User: Which surface of the target, a DUF2750 domain-containing protein from Bacillota, does this 90-residue minibinder cover?

Target: MSETKAAELRTYTYEELAGHDVYELAHSGWTGEVYWSEDSLYLTDDDDGLPMLLPLFYEGPIPDFRWDAPNCISLYDWAEIRQEALDKDAACFERLFREIDAWLTEEDRQAGCFWILGI

Starting binder: SRFLRDLKEIYKEVGEVLKSGELPPEDLYRIIRELKEAFKGESESVERLIDKLERAVDEGNEEKAKGWAKVLFYILKAYIEEYEELERLQ

Structure prediction before any mutation:
């Protein structure tokens, strides 16, 4: 009866992970060597949202985004991506961006960035 | 190189499918087979993304399939640019 539609996207905490093939979102203090931090957020590649989110990077302010390497995401670029995503499909993206924005610390805001650590 | 030629052909095919705005499953499955052959043993991360595209097509999820096809399109672009730069330096 219910065919899967593009669902509301969400993030996952370390404790909610049961899987593999995730994108780790790390705070600005990431040093380049630590993965799977307990204070990071996670996106799963089984989520309908990754294939809808990632093109926004390439088609927008981060055309050199790397699927397989760490990316420093400026909050300036993030705000542009958020606006485009919400304009395109707020029902799909609102929760995702709200959760990420709530997760950002004052240190992240002062640094002006966070990280998406490729797969 | 053969790898570079194969990638350029696939890149063109994916671009044509995306440009049309229609994602015929038969065209996507052909592209998936070509991608799997080209990237066999080349990149585990790319192979996983090809599998995600295939799963989306199997599920009939056009939005998801379009998204993964776009991601792979940009990955192909990156590979082609890197290999062309390497050939230019030689």
């Amino acid at each position: 009866m219910s065919e899967t539609k593009a669902a509301e996207l969400r993030t996952y905490t370390y404790e909610e992970l049961a899987g593999h093939d995730v994108y780790e979102l790390a705070h600005s203090g990431w040093t380049g060597e630590v993965y799977w931090s307990e204070d990071s957020l996670y996106l799963t590649d089984d989520d309908d949202g990754l294939p809808m989110l990632l093109p926004l990077f390439y088609e927008g302010p981060i055309p050199d985004f790397r699927w397989d390497a760490p990316n420093c995401i400026s909050l300036y670029d993030w705000a542009e991506i958020r606006q485009e995503a919400l304009d395109k499909d707020a029902a799909c993206f609102e929760r995702l961006f709200r959760e990420i924005d709530a997760w950002l610390t004052e240190e992240d805001r002062q640094a002006g960035c966070f990280w998406i650590l490729g797969i | 190189s053969r790898f570079l030629r194969d990638l350029k052909e696939i890149y063109k095919e994916v671009g044509e499918v995306l440009k049309s705005g229609e994602l015929p499953p038969e065209d996507l499955y052909r592209i998936i087979r070509e991608l799997k052959e080209a990237f066999k043993g080349e990149s585990e991360s790319v192979e996983r993304l090809i599998d995600k595209l295939e799963r989306a097509v199997d599920e009939g999820n056009e939005e998801k399939a379009k998204g993964w096809a776009k991601v792979l399109f940009y990955i192909l672009k990156a590979y082609i640019e890197e290999y062309e730069e390497l050939e230019r330096l030689q």

Advisor: It covers a hydrophobic patch with an acidic rim. The target's Leu50, Pro51, Leu54, Pro55 and Tyr58 lie on helices, with Trp67 and Ile119 in loops, bordered by Asp21, Asp45, Asp46, Asp48 and Glu59. The binder's third and fourth helices lie across it. All structures and binding effects here are computed, not measured. Each candidate carries substitutions in the incumbent, the best binder so far.

User: How would a binder carrying Arg48Gly, Leu49Val and Lys64Tyr fare?

Advisor: Far worse than the incumbent, by prediction, with no reliable pose. Binder Leu49 rests against target Trp67, and binder Lys64 pairs with target Asp48. Shortening one and neutralizing the other may cost both contacts, while glycine could destabilize the third helix.

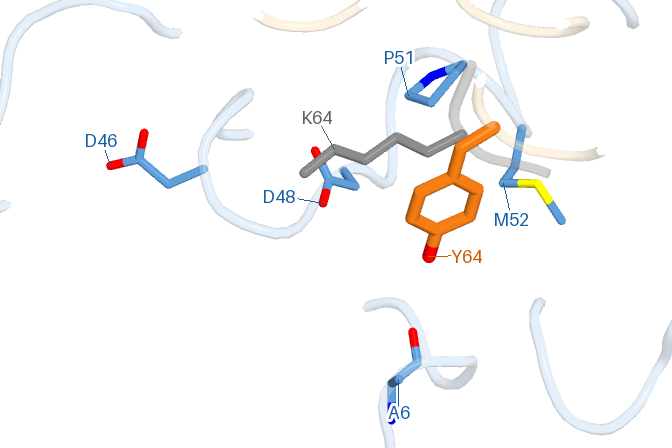
Lys64Tyr near target Asp48 and Pro51, with the old side chain gray, the new one orange and target residues blue. Throughout, dashed lines are the polar contacts of just the one model drawn; the text counts only contacts that most of the models share.

User: True or false: Ser45Ala, Leu49Ala and Tyr74Gly would boost affinity.

Advisor: False; predicted affinity falls sharply, and the placement becomes uncertain. Alanines cannot reproduce binder Ser45's hydrogen bond to target Trp67 or binder Leu49's reach. Glycine removes the tyrosine that lies against target Tyr58 and hydrogen-bonds to target Glu59.

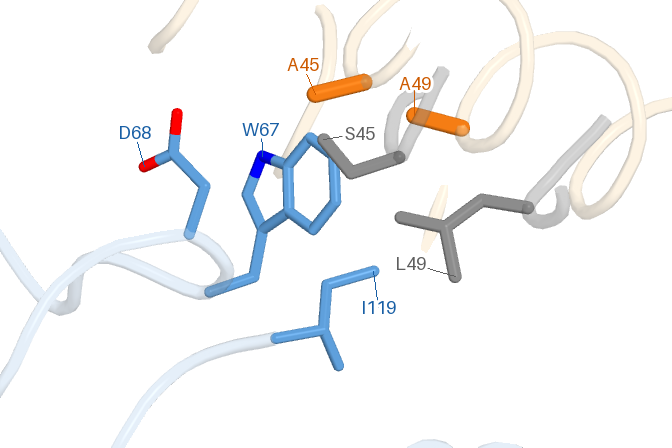
Ser45Ala and Leu49Ala beside target Trp67, Asp68 and Ile119.

User: Do Glu59Leu, Glu63Gln, Lys70Glu and Ala78Glu raise, lower or preserve binding?

Advisor: They lower predicted binding greatly, leaving no trustworthy arrangement. Binder Lys70 touches target Pro55 and forms a salt bridge with target Glu59, so reversing its charge plausibly creates repulsion. The other positions make little or no contact.

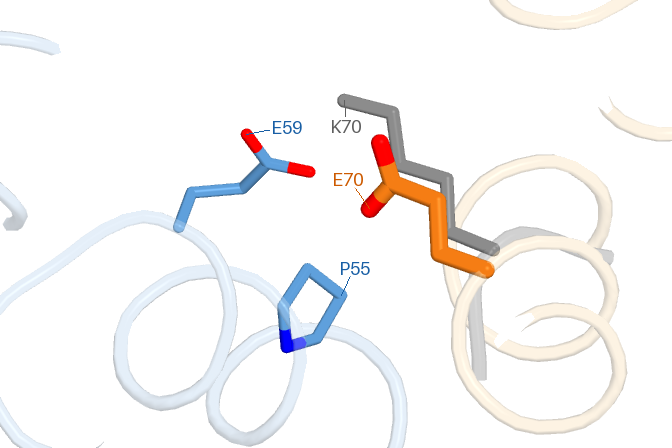
Lys70Glu with target Pro55 and Glu59.

User: What is the impact of Asn61Ser, Ile75Phe, Ala78Glu and Tyr79Leu?

Advisor: Negative, the predictions suggest. Binder Ile75 and Tyr79 both lean on target Trp67, but phenylalanine only grazes it and leucine loses steady contact. Binder Ser45's hydrogen bond to it also disappears. Despite some new packing, the tryptophan seems less well enclosed.

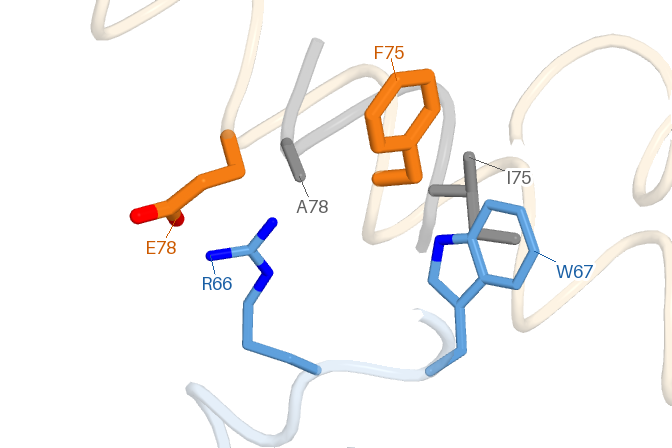
Ile75Phe and Ala78Glu near target Arg66 and Trp67.

User: Do Ser43Lys, Lys64Val and Ala78Ser weaken or strengthen the association?

Advisor: They are predicted to strengthen it, making this candidate the incumbent. Binder Lys43 gains a salt bridge to target Asp68, where serine had no steady partner. Binder Val64 still touches target Asp48 but gives up the lysine's salt bridge, and binder Ser78 just brushes target Arg66. The new charge pair may help, though no substitution is isolated.

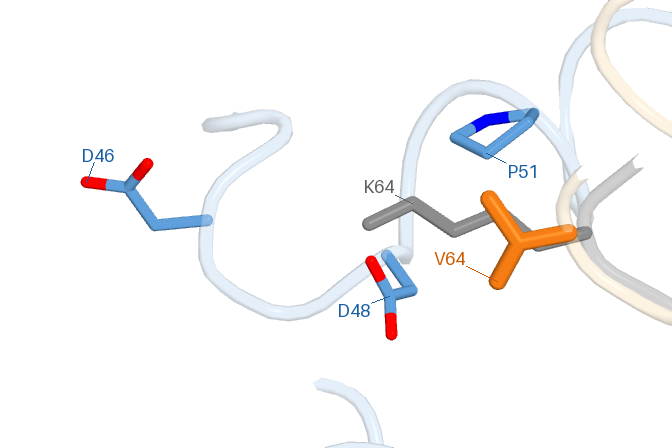
Lys64Val beside target Asp46, Asp48 and Pro51.

User: With Lys70Arg, Tyr74Gln and Glu82Phe, would the binder lose grip?

Advisor: Yes, its modelled grip loosens drastically, and no dependable pose emerges. Arginine keeps binder position 70 positive, but glutamine lacks the ring that meets target Tyr58, and phenylalanine cannot keep binder Glu82's salt bridge to target Arg66.

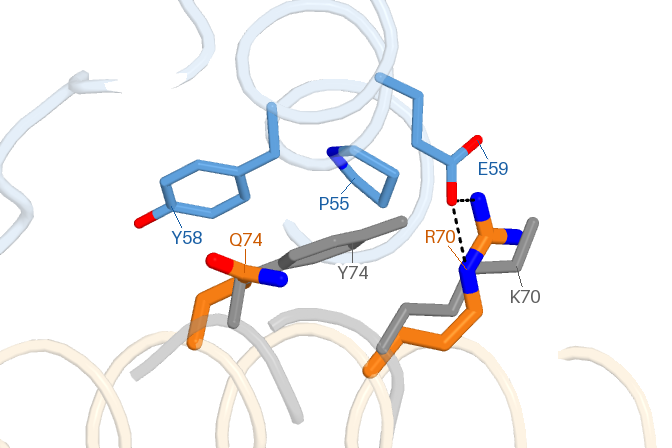
Lys70Arg and Tyr74Gln with target Pro55, Tyr58 and Glu59.

User: How would Lys52His, Glu63Leu and Tyr74Arg compare with the incumbent?

Advisor: The forecast is much worse, without a credible docking. Histidine is shorter and mostly neutral, probably a poor replacement for binder Lys52 in its salt bridge to target Asp45. Arginine could in principle pair with target Glu59, but it sacrifices binder Tyr74's aromatic packing.

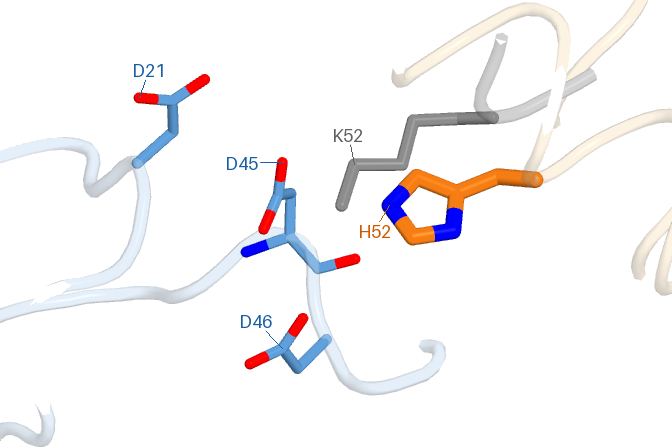
Lys52His near target Asp21, Asp45 and Asp46.

User: True or false: Arg5Glu, Glu42Arg and Val71Ile would increase affinity.

Advisor: False; computed affinity goes down. Isoleucine meets target Leu54 and Pro55 just as binder Val71 does, and the charge swaps have no steady target partners. Binder Lys43 loses its packing against target Asp68, but the contacts offer no clear explanation.

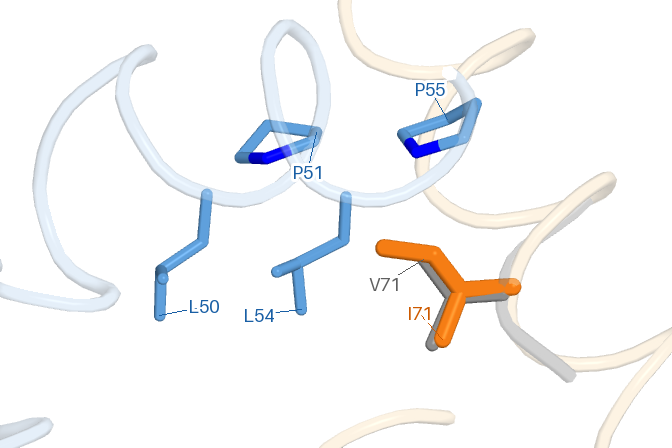
Val71Ile among target Leu50, Pro51, Leu54 and Pro55.

User: Does Ser45Lys alone raise, lower or preserve binding?

Advisor: It raises predicted binding and is carried forward. The incumbent's serine touches target Ile119; lysine keeps that contact, hydrogen-bonds to the same residue's backbone and lies against target Trp67. Its long carbon chain and charged tip apparently suit this mixed site, even though binder Lys43 loses its salt bridge to target Asp68.

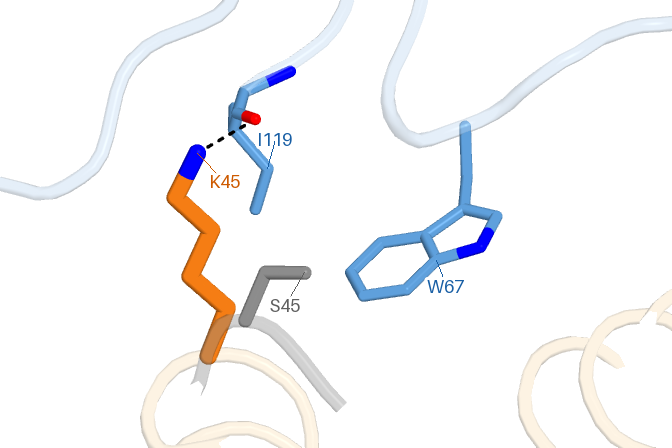
Ser45Lys beside target Trp67 and Ile119.

User: How would you describe the impact of Lys52Trp, Glu63Lys and Tyr74Phe?

Advisor: Strongly negative in the prediction, which cannot place the binder reliably. Tryptophan cannot make binder Lys52's salt bridges to target Asp45 and Asp46, and phenylalanine lacks the hydroxyl that binder Tyr74 offers target Glu59. Either loss could matter.

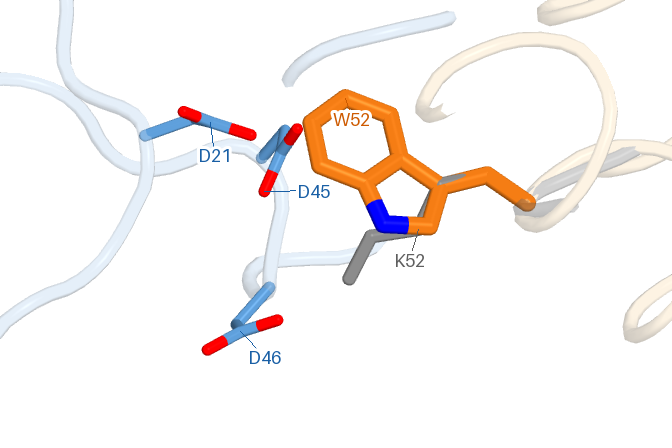
Lys52Trp, overlaid on the earlier design's pose, near target Asp21, Asp45 and Asp46.

User: Do Lys19Glu, Lys43Asn, Glu63Arg and Lys66Glu weaken or strengthen the association?

Advisor: The modelled association strengthens, and this candidate becomes the incumbent. Binder Glu63 only skims target Met52, whereas arginine settles against it and forms a salt bridge with target Asp89. Binder Lys52 also gains a hydrogen bond to target Asp45's backbone. The other substitutions make little or no contact, so arginine is a plausible but unproven cause.

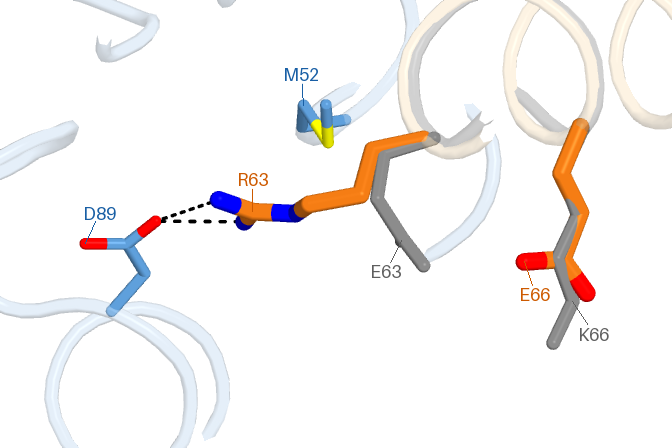
Glu63Arg and Lys66Glu with target Met52 and Asp89.

User: Would Val46Thr, Asn61His and Arg63His loosen the grip?

Advisor: Yes, it is expected to loosen. Binder His63 retains the contact with target Met52 but loses the salt bridge to target Asp89, suggesting that arginine's charge and reach matter. Polar threonine also makes only faint contact with target Trp67, which binder Val46 presses against.

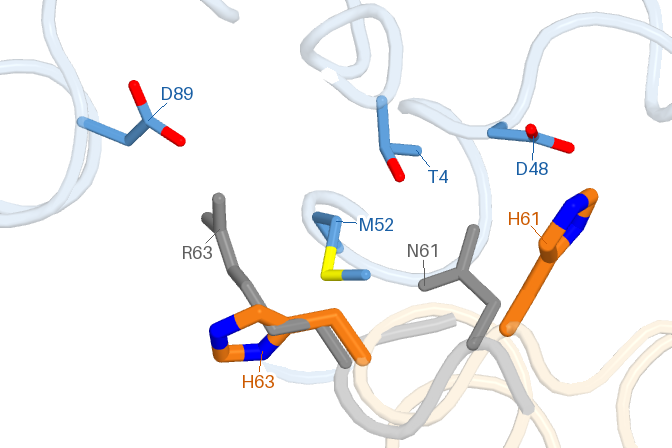
Arg63His and Asn61His near target Asp48, Met52 and Asp89.

User: How would a candidate with Tyr29Arg, Val46Thr, Asn61Asp and Val64Lys fare?

Advisor: Far worse, computationally. Binder Asp61 brings a negative charge close to target Asp48, probably repelling it. The restored binder Lys64 touches target Pro51 without recovering its original salt bridge, and binder Lys52 loses its backbone hydrogen bond. Threonine keeps contact with target Trp67 this time.

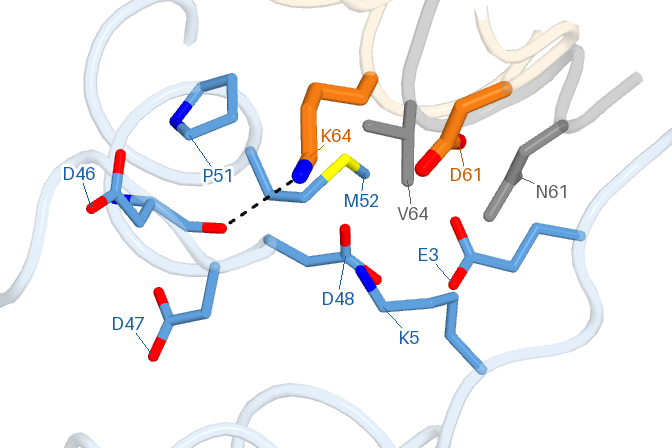
Val64Lys and Asn61Asp near target Asp46, Asp47, Asp48 and Pro51.

User: True or false: Arg48Lys would boost affinity.

Advisor: False; predicted affinity drops. Both side chains form a salt bridge with target Asp21, so the contacts do not explain it. Arginine's broader charged group may engage the carboxylate better, but that is an inference.

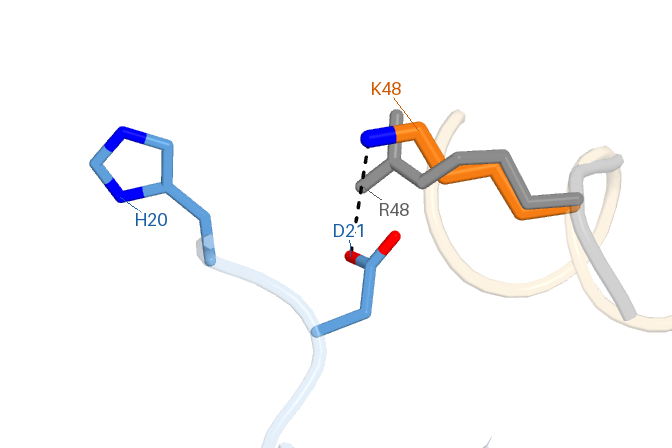
Arg48Lys beside target His20 and Asp21.

User: Do Asn43Lys, Val46Tyr and Val64Leu raise, lower or preserve binding?

Advisor: They lower computed binding substantially. Binder Tyr46 still meets target Trp67, while binder Leu64 touches target Pro51 rather than Asp48. Binder Lys45 leaves target Ile119 for Asp68, and binder Lys52 loses its salt bridge to target Asp46. The bulkier side chains may displace these neighbours.

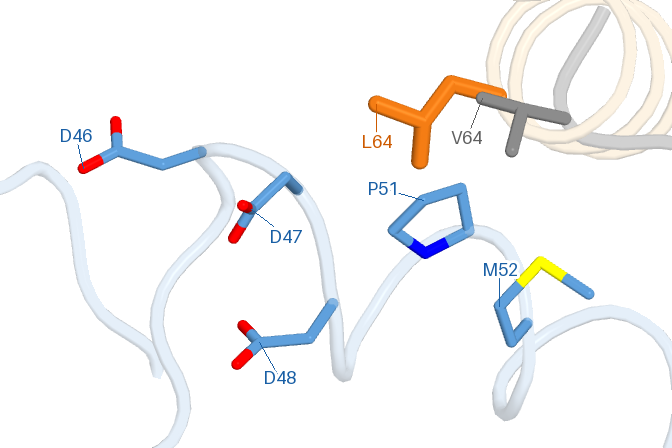
Val64Leu near target Asp48, Pro51 and Met52.

User: What impact would Asn61Met, Lys70Trp and Ile75Ser have?

Advisor: A heavily negative one is predicted, and the pose shifts. Binder Trp70 keeps contact with target Pro55, but the salt bridge to target Glu59 goes, as does binder Tyr74's hydrogen bond to it. Binder Ser75 trades hydrophobic packing against target Trp67 for a hydrogen bond, and binder Met61 reaches target Asp47. These gains apparently fail to compensate.

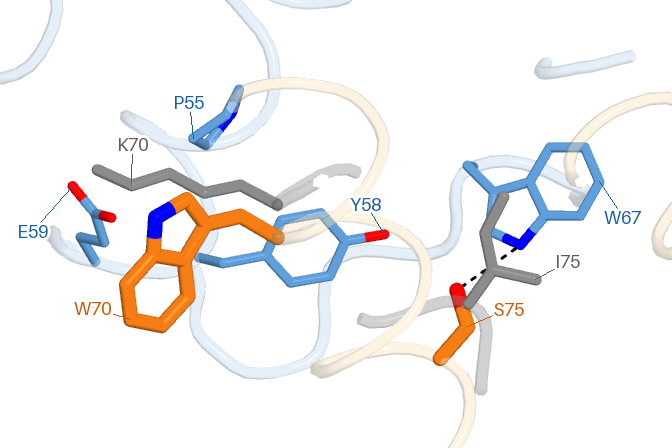
Lys70Trp and Ile75Ser with target Pro55, Tyr58, Glu59 and Trp67.

User: Do Lys45Asp, Arg48Tyr, Asn61Ser and Val64Ile weaken or strengthen the association?

Advisor: They weaken it greatly in the model. Binder Asp45 touches target Trp67 and Ile119 but lacks lysine's backbone hydrogen bond. Binder Tyr48 hydrogen-bonds to target Asp45 yet forfeits the salt bridge to target Asp21, and binder Lys52 loses its pairing with target Asp46. Removing positive charge probably suits this acidic surface poorly.

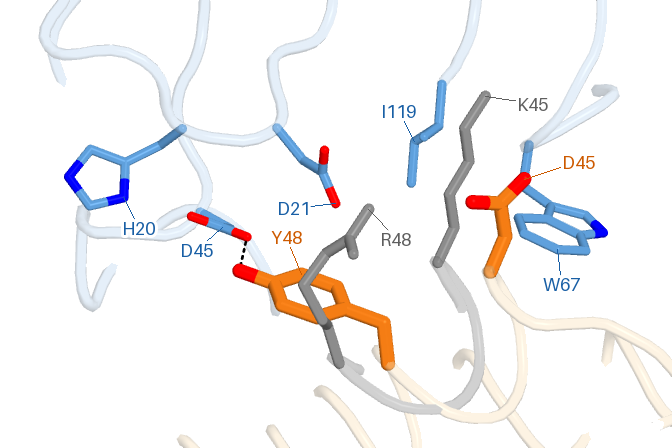
Lys45Asp and Arg48Tyr near target Asp21, Asp45, Trp67 and Ile119.

User: Which design is best overall?

Advisor: The one carrying Lys19Glu, Ser43Asn, Ser45Lys, Glu63Arg, Lys64Val, Lys66Glu and Ala78Ser. It is predicted to bind far better than the starting binder, with a confidently modelled interface.

Final binder: SRFLRDLKEIYKEVGEVLESGELPPEDLYRIIRELKEAFKGENEKVERLIDKLERAVDEGNERVAEGWAKVLFYILKSYIEEYEELERLQ

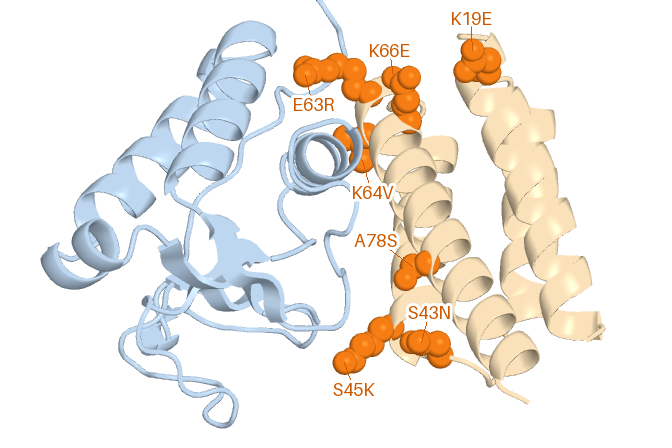
The final complex, with the target pale blue, the binder pale orange and side chains that differ from the start as orange spheres.

User: What does this target want from a binder?

Advisor: The predictions favor long, positive side chains around a hydrophobic centre. At the rim, binder Arg48 pairs with target Asp21, binder Lys52 with target Asp45 and Asp46, binder Arg63 with target Asp89, and binder Lys70 with target Glu59. Binder Lys45 reaches the backbone of target Ile119.

In the centre, they favor compact binder Val46 and Ile75 against target Trp67, binder Val71 against target Leu54 and Pro55, and binder Trp68 against target Pro51. Binder Val64 sits beside target Asp48, and binder Tyr74 offers a ring to target Tyr58 and a hydroxyl to target Glu59.

They disfavor acids at binder positions 45, 61 and 70, extra bulk at 46 and 64, and replacing binder Lys52 or Tyr74. Those warnings come from combined substitutions, so they are tentative. Only the preferences for lysine over serine at binder position 45 and arginine over lysine at 48 rest on single changes.